Target, a Mu-like prophage FluMu N-terminal domain-containing protein from Rhodobacterales (possibly one domain of it): MKIAYEKHPVSKERKVELRGQGFKIIDARFDPDRKDGVAEQEPQSREEIAKLPKPAVVKWLKARGVEKPEGSVAELRDQLAELMFPNA

Starting binder, a 65-residue minibinder: SDNEPLTEDDRELLRPTRVFVREYLAAGLTPADVREDLREMVEDPDDLRDVYRVHRRVVREIRNQ

Computed backbone of the complex, before any changes:
Amino acid sequence: MKIAYEKHPVSKERKVELRGQGFKIIDARFDPDRKDGVAEQEPQSREEIAKLPKPAVVKWLKARGVEKPEGSVAELRDQLAELMFPNA
Amino acid sequence: SDNEPLTEDDRELLRPTRVFVREYLAAGLTPADVREDLREMVEDPDDLRDVYRVHRRVVREIRNQ
């Protein structure tokens, strides 16, 4: 196997280890066999929202009553962050 | 170009890329949306180029079905 799925950020030591073994390092969100609950769990901070891939952002916006979330992933993440973790 | 044969290493990207693209299409999203998110998922620019090449091949396969 030439692909290492890693939750980001990846430590320097881990990168050196994986690169030394010849792996491509790709975010764990790309893993087709990922069984952790991260993608299924509701984000608990603005930082977690900033890491959501677009399908997940759309899902949580719909759960919050937004019928047709449209725009870039950056715009949708901002929208979700304001709904879930408003500043002020 | 986009029509170049995939390397043996690139073939290891086929299954994860197919699954990933299908998830986006099932959510009503587009290949452009996939590329946008992939940019954040692969730090090494050479690896990202390989993933983009495989992604383009996968999108073509799906459109030809």

The site runs from the target's N-terminal strand, past Ile26, Phe30 and Pro32, to the helical region around Lys54 and Val73. Binder helix 1 covers exposed nonpolar side chains, including target Ile3, Phe30, Pro32 and Pro55. Acidic residues in binder helices 2 and 3 and the loop between them pair with target Lys15, Arg19, Lys24, Lys54 and Arg77. All structures and binding outcomes here are computational predictions, unconfirmed by experiment. Each mutant is compared with the parent sequence, meaning the best binder up to that point.

The mutant F20T, E36Q, L38F is predicted to bind far worse and cannot be placed reliably on the target. In the parent, binder Phe20 and Leu38 both rest against target Phe30, while binder Glu36 hydrogen-bonds to the backbone of target Val73. Shrinking one partner of the aromatic ring and enlarging another may spoil the fit, although no single change can be blamed.

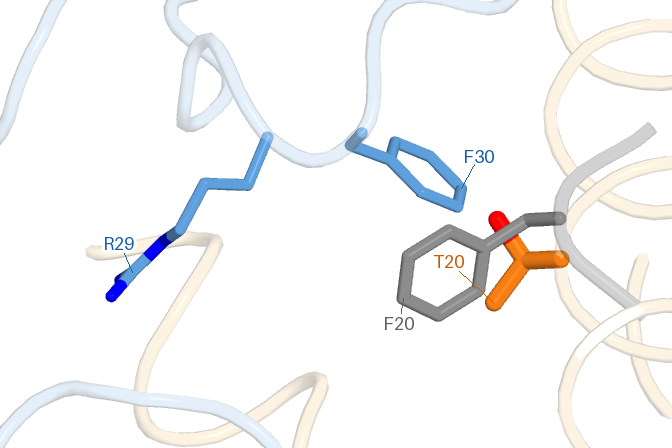
F20T beside target Arg29 and Phe30, with the old side chain in gray, the new one in orange and target residues in blue. Each close-up shows one of several predicted models, with close polar atoms joined by dashes; the text counts only contacts that most of the models share.

For E36H, D37Q, V42F, the predicted effect is strongly negative. Binder His36 lets go of target Val73, and binder Gln37 only grazes target Arg29, whereas the aspartate touched target Pro53 and hydrogen-bonded to the Lys54 backbone. The salt bridge from binder Glu40 to target Arg77 also disappears. Binder Phe42 keeps target Ile26 and adds Phe30, but this and other new contacts apparently cannot offset the loosening of helix 2.

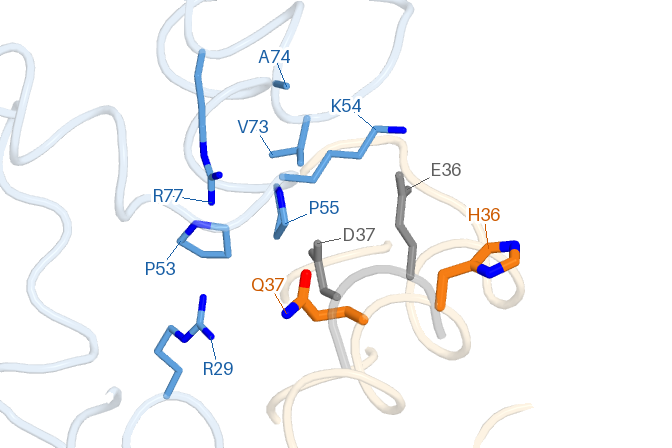
D37Q and E36H with target Arg29, Pro53, Lys54, Pro55, Val73 and Arg77.

The combination F20V, E36D, E43Q ranks far worse. Binder Val20 still reaches target Phe30, but Asp36 has no lasting contact, suggesting that the shorter acid cannot span the distance to target Val73. In the binder loop, Gln43 stays against target His8 and trades the salt bridge with target Lys15 for a hydrogen bond.

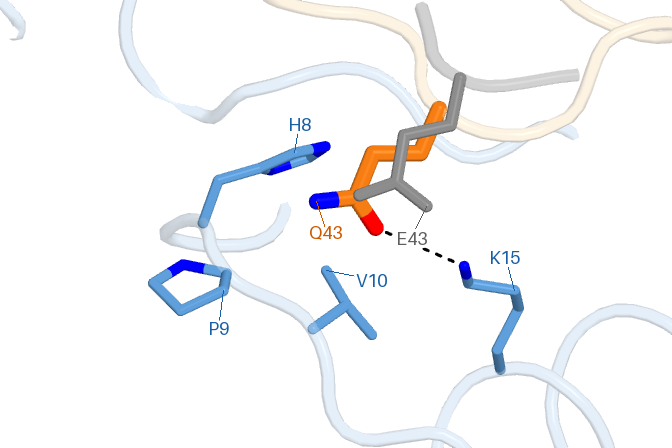
E43Q with target His8, Pro9, Val10 and Lys15.

With E36Q, L38K, E40Q, the binder is expected to be much weaker, and no dependable complex emerges. The changes neutralize the helix 2 glutamates that met target Val73 and Arg77 and put a charge where leucine touched target Phe30. Both effects are plausibly unfavorable on a surface that is partly basic and partly nonpolar.

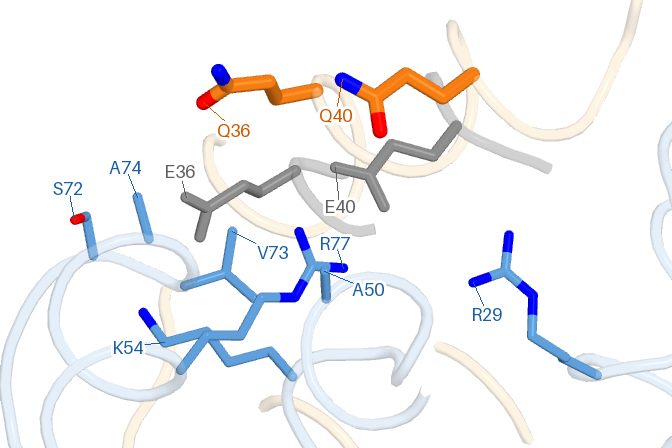
E40Q and E36Q with target Arg29, Lys54, Ser72, Val73 and Arg77.

The calculation strongly disfavors D9M, L13M, E36Y. In helix 1, binder Met9 makes new contacts with target Met1 and Lys24, and binder Met13 keeps target Ile3 while exchanging Lys24 for Phe30. Binder Tyr36, however, loses target Val73, and the polar links from binder Asp37, Glu40 and Asp47 to target Lys54, Arg77 and Arg19, respectively, break. Every mutant so far replaces binder Glu36, which points to its importance, though always alongside other changes.

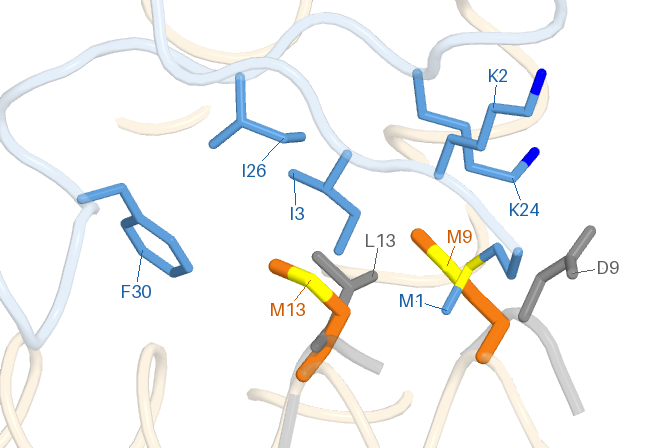
L13M and D9M with target Met1, Ile3, Lys24, Ile26 and Phe30.

E12Q ranks about level with the parent sequence and is not kept. Either side chain only brushes target Met1 and Ile3, so the charge at this edge of helix 1 seems to matter little.

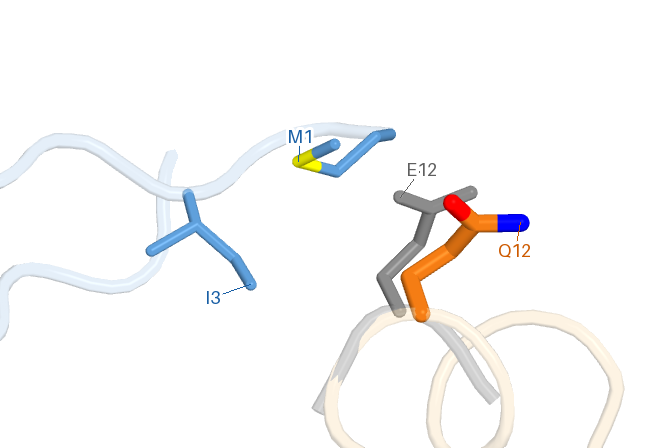
E12Q near target Met1 and Ile3.

Y24H is predicted to bind better and becomes the parent sequence. Histidine, like tyrosine, lays a ring against target Pro55 from helix 1. Elsewhere, binder Asp37 now lies against target Lys54 and binder Met41 against target Phe30. The smaller ring may let neighboring helix 2 settle closer to the target.

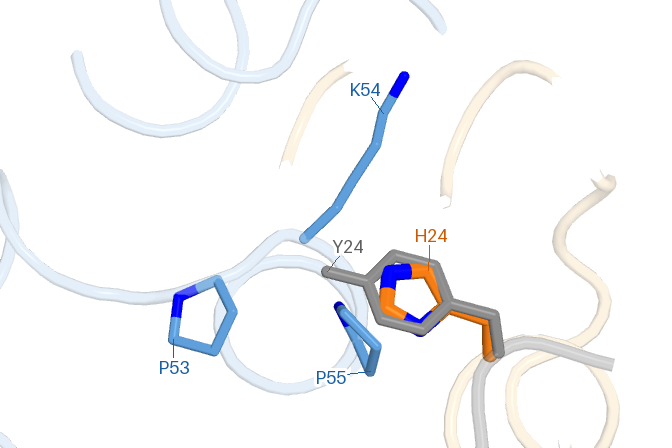
Y24H with target Pro53, Lys54 and Pro55.

The mutant V42T, E43R, D50Y is expected to be a far weaker binder, and its bound position is uncertain. Binder Val42 offered a nonpolar surface to target Ile26, while binder Glu43 and Asp50 formed salt bridges with target Lys15 and Lys24. Removing both acids and introducing arginine probably works against these lysines, and threonine makes the Ile26 partner more polar.

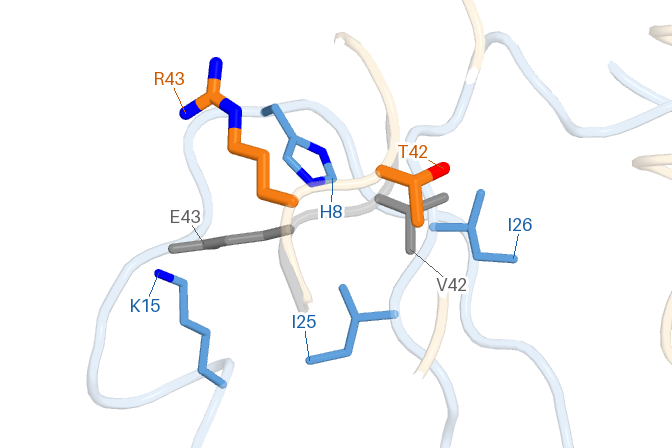
E43R and V42T, overlaid on the parent's pose, with target His8, Lys15, Ile25 and Ile26.

L6V, M41L, E61D has a negative predicted effect. Binder positions 6 and 61 stay off the target. At the end of helix 2, binder Leu41 preserves the methionine's backbone hydrogen bond with target Asp27 and its contacts with target Asp27, Arg29 and Phe30. A branched side chain might fit less well, but the contacts do not account for the decline.

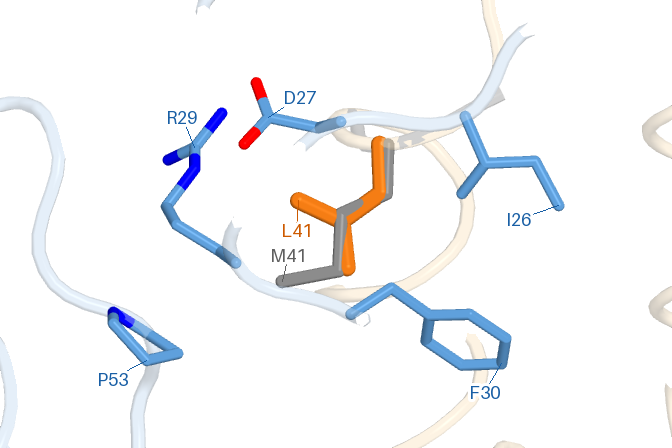
M41L with target Ile26, Asp27, Arg29, Phe30 and Pro53.

E4G leaves predicted binding essentially unchanged and is not adopted. This position in the binder's N-terminal loop has no persistent target partner as either residue.

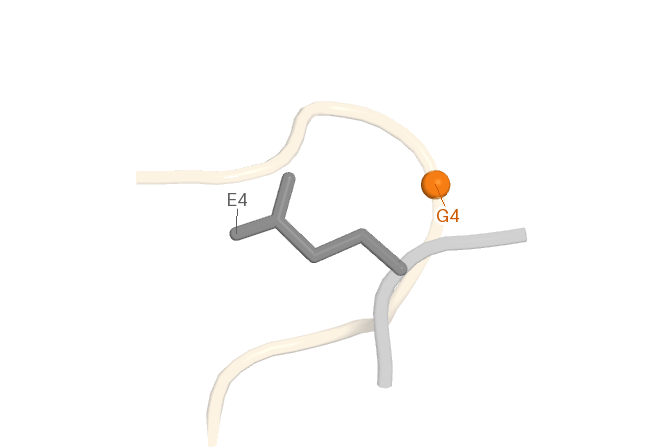
E4G, with no target residue close enough to be drawn.

The set D2E, H24Y, M41F ranks much worse. Binder position 2 remains away from the interface, and binder Phe41 keeps the methionine's partners. The restored Tyr24 still meets target Pro55, but binder Asp37 loses the contact with target Lys54 that arrived with histidine. Undoing Y24H probably contributes, and the rigid ring at 41 may add to the cost.

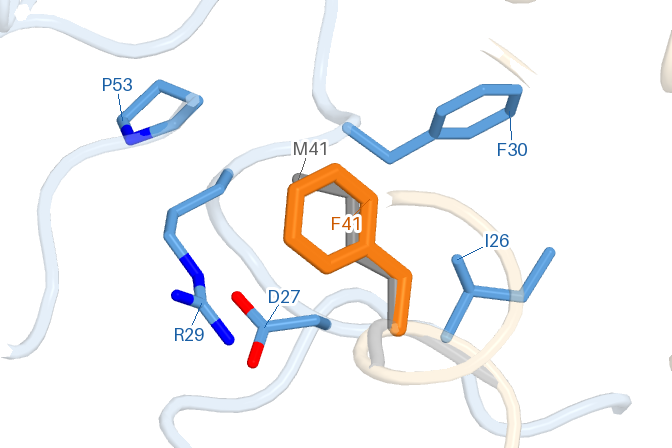
M41F with target Ile26, Asp27, Arg29, Phe30 and Pro53.

Predicted binding is far worse for E12Q, V19D, M41F. Binder Gln12 touches target Ile3, and binder Phe41 extends to target Pro53 while retaining the earlier contacts. In helix 1, binder Asp19 gives up the valine's contact with target Pro32, consistent with a carboxylate being a poor partner for a proline ring. Since E12Q was neutral alone, the other changes are the likelier causes.

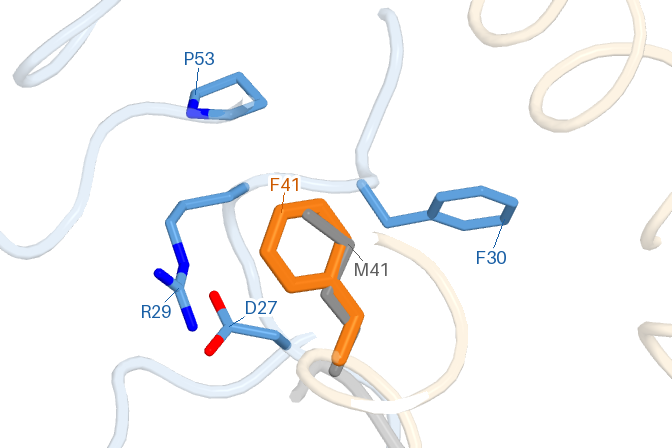
M41F with target Asp27, Arg29, Phe30 and Pro53.

R57A is heavily disfavored by the calculation, which yields no trustworthy binding mode. Binder Arg57 lies in helix 3 and makes no regular contact with the target, so the interface offers no explanation.

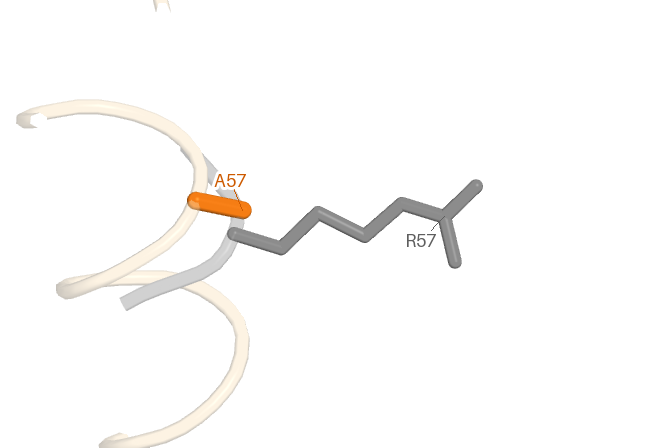
R57A, overlaid on the parent's pose, with no target residue close enough to be drawn.

The mutant T17S, H55A, N64A ranks better, and all three changes enter the parent sequence. Binder Ser17 in helix 1 just skims target Phe30, as threonine did, and binder positions 55 and 64 in helix 3 remain outside the interface. Binder Met41 even loses its contact with target Phe30. Alanine's preference for helices could steady helix 3, but the contacts do not explain the gain.

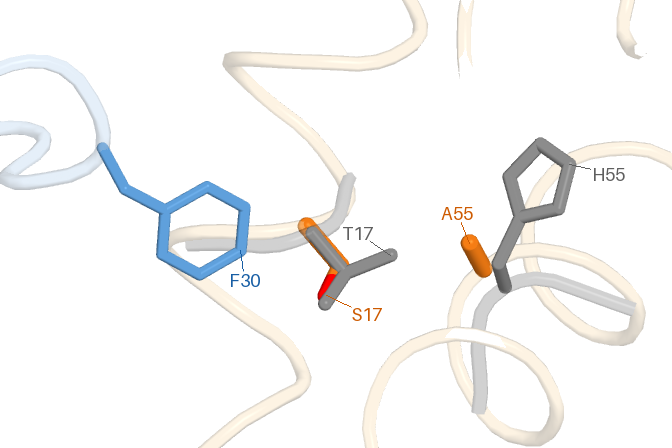
T17S and H55A with target Phe30.

For D2E, V51L, R57A, the predicted effect is positive, and this mutant becomes the parent sequence. Only binder position 51 touches the target, where the longer leucine may fill the space beside target Phe30 better than valine. Binder Glu12 and Leu13 gain contact with target Met1, and the binder Glu40 backbone hydrogen-bonds to target Arg29, while binder Asp47 loses its salt bridge to target Arg19. The credit cannot be divided. R57A was strongly unfavorable alone in an earlier parent, so its predicted effect appears to depend on the surrounding sequence.

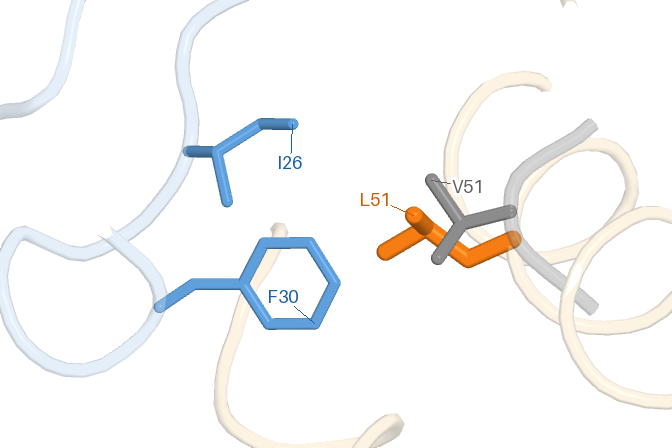
V51L with target Ile26 and Phe30.

P16Q is expected to give a much weaker binder, for which no convincing complex is found. Binder Pro16 sits in helix 1 against target Phe30 and Pro32. Its compact, nonpolar ring probably suits this patch better than a long polar side chain, and it may also shape the helix.

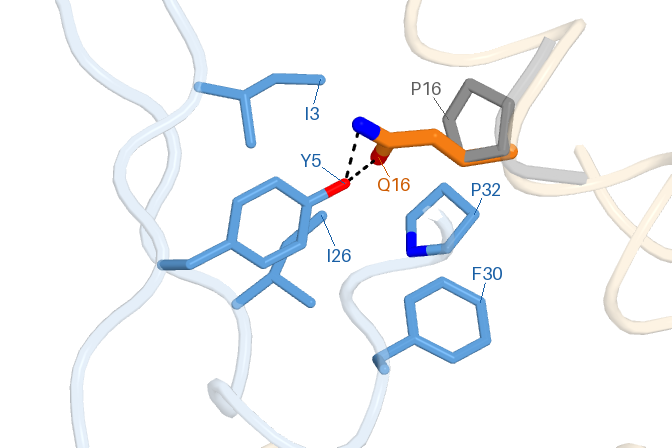
P16Q with target Ile3, Tyr5, Ile26, Phe30 and Pro32.

Together, S17T, H24Y and L38I are predicted to bind far worse. Binder Thr17 now rests against target Phe30, Ile38 keeps the leucine's contact with that ring, and Tyr24 stays on target Pro55. However, binder Glu36 loses the salt bridge to target Lys54 and the contact with target Ser72 that it has in the parent, and binder Asp9 loses a hydrogen bond to the target Met1 backbone. Tyrosine at 24 again accompanies reduced contact between helix 2 and target Lys54, although it is not the only change.

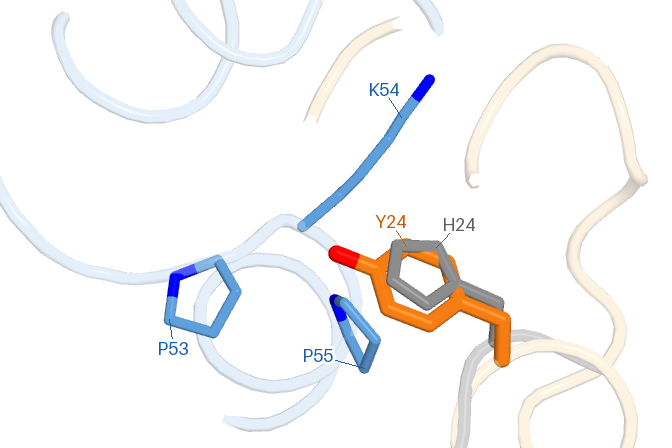
H24Y with target Pro53, Lys54 and Pro55.

E12D makes no appreciable difference to the ranking, and the parent sequence is retained. The shorter side chain only grazes target Met1 and Ile3, and the hydrogen bond from binder Asp9 to target Met1 is lost, suggesting that this rim contributes little.

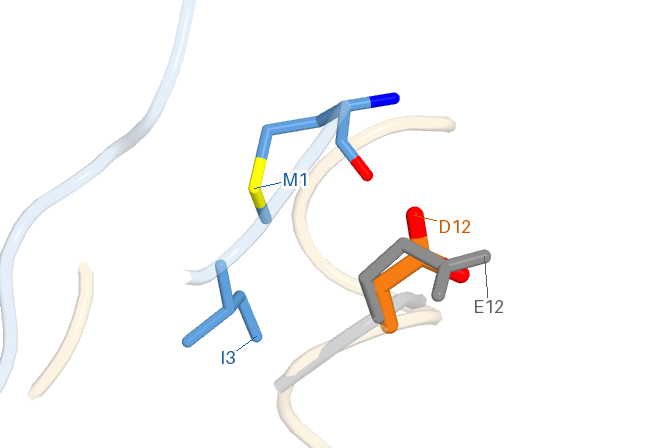
E12D near target Met1 and Ile3.

The best design carries D2E, T17S, Y24H, V51L, H55A, R57A and N64A. It ranks far better than the starting binder and has a confidently predicted interface.

Final sequence: SENEPLTEDDRELLRPSRVFVREHLAAGLTPADVREDLREMVEDPDDLRDLYRVARAVVREIRAQ

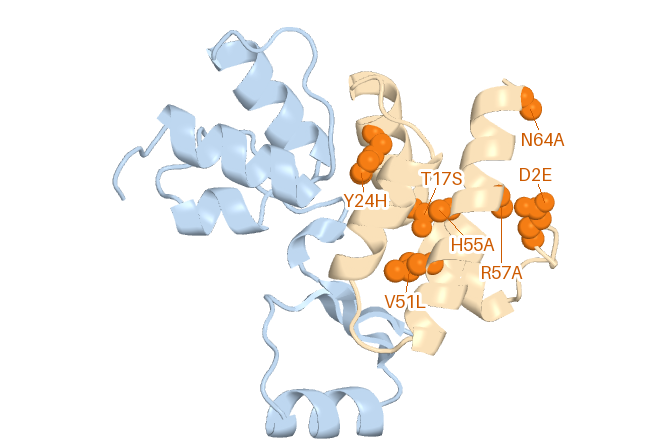
The whole final complex, with the target in pale blue, the binder in pale orange and side chains that differ from the start as orange spheres.

The predictions favor a binder that surrounds target Phe30 with nonpolar side chains, here Pro16, Phe20, Leu38, Met41 and Leu51. Binder Leu13, Val19 and Val42 extend this surface to target Ile3, Pro32 and Ile26, and histidine is preferred to tyrosine at binder position 24, against target Pro55. The surrounding target surface calls for acids: binder Asp33 and Asp37 at Lys54, Glu36 at Lys54 and the Val73 backbone, Glu40 at Arg29 and Arg77, Glu43 at Lys15, and Asp47 and Asp50 at Lys24. Binder Met41 also pairs its backbone with that of target Asp27, while binder positions 4 and 12 tolerate the changes tried.

The calculations argue against glutamine at binder position 16 and a return to tyrosine at 24. On the less direct evidence of combined changes, they also disfavor replacing binder Glu36 or Met41, neutralizing or reversing the interface acids, and placing charges against target Phe30 or Pro32. Added nonpolar contacts do not rescue predicted binding in the mutants that lose the polar links of helix 2.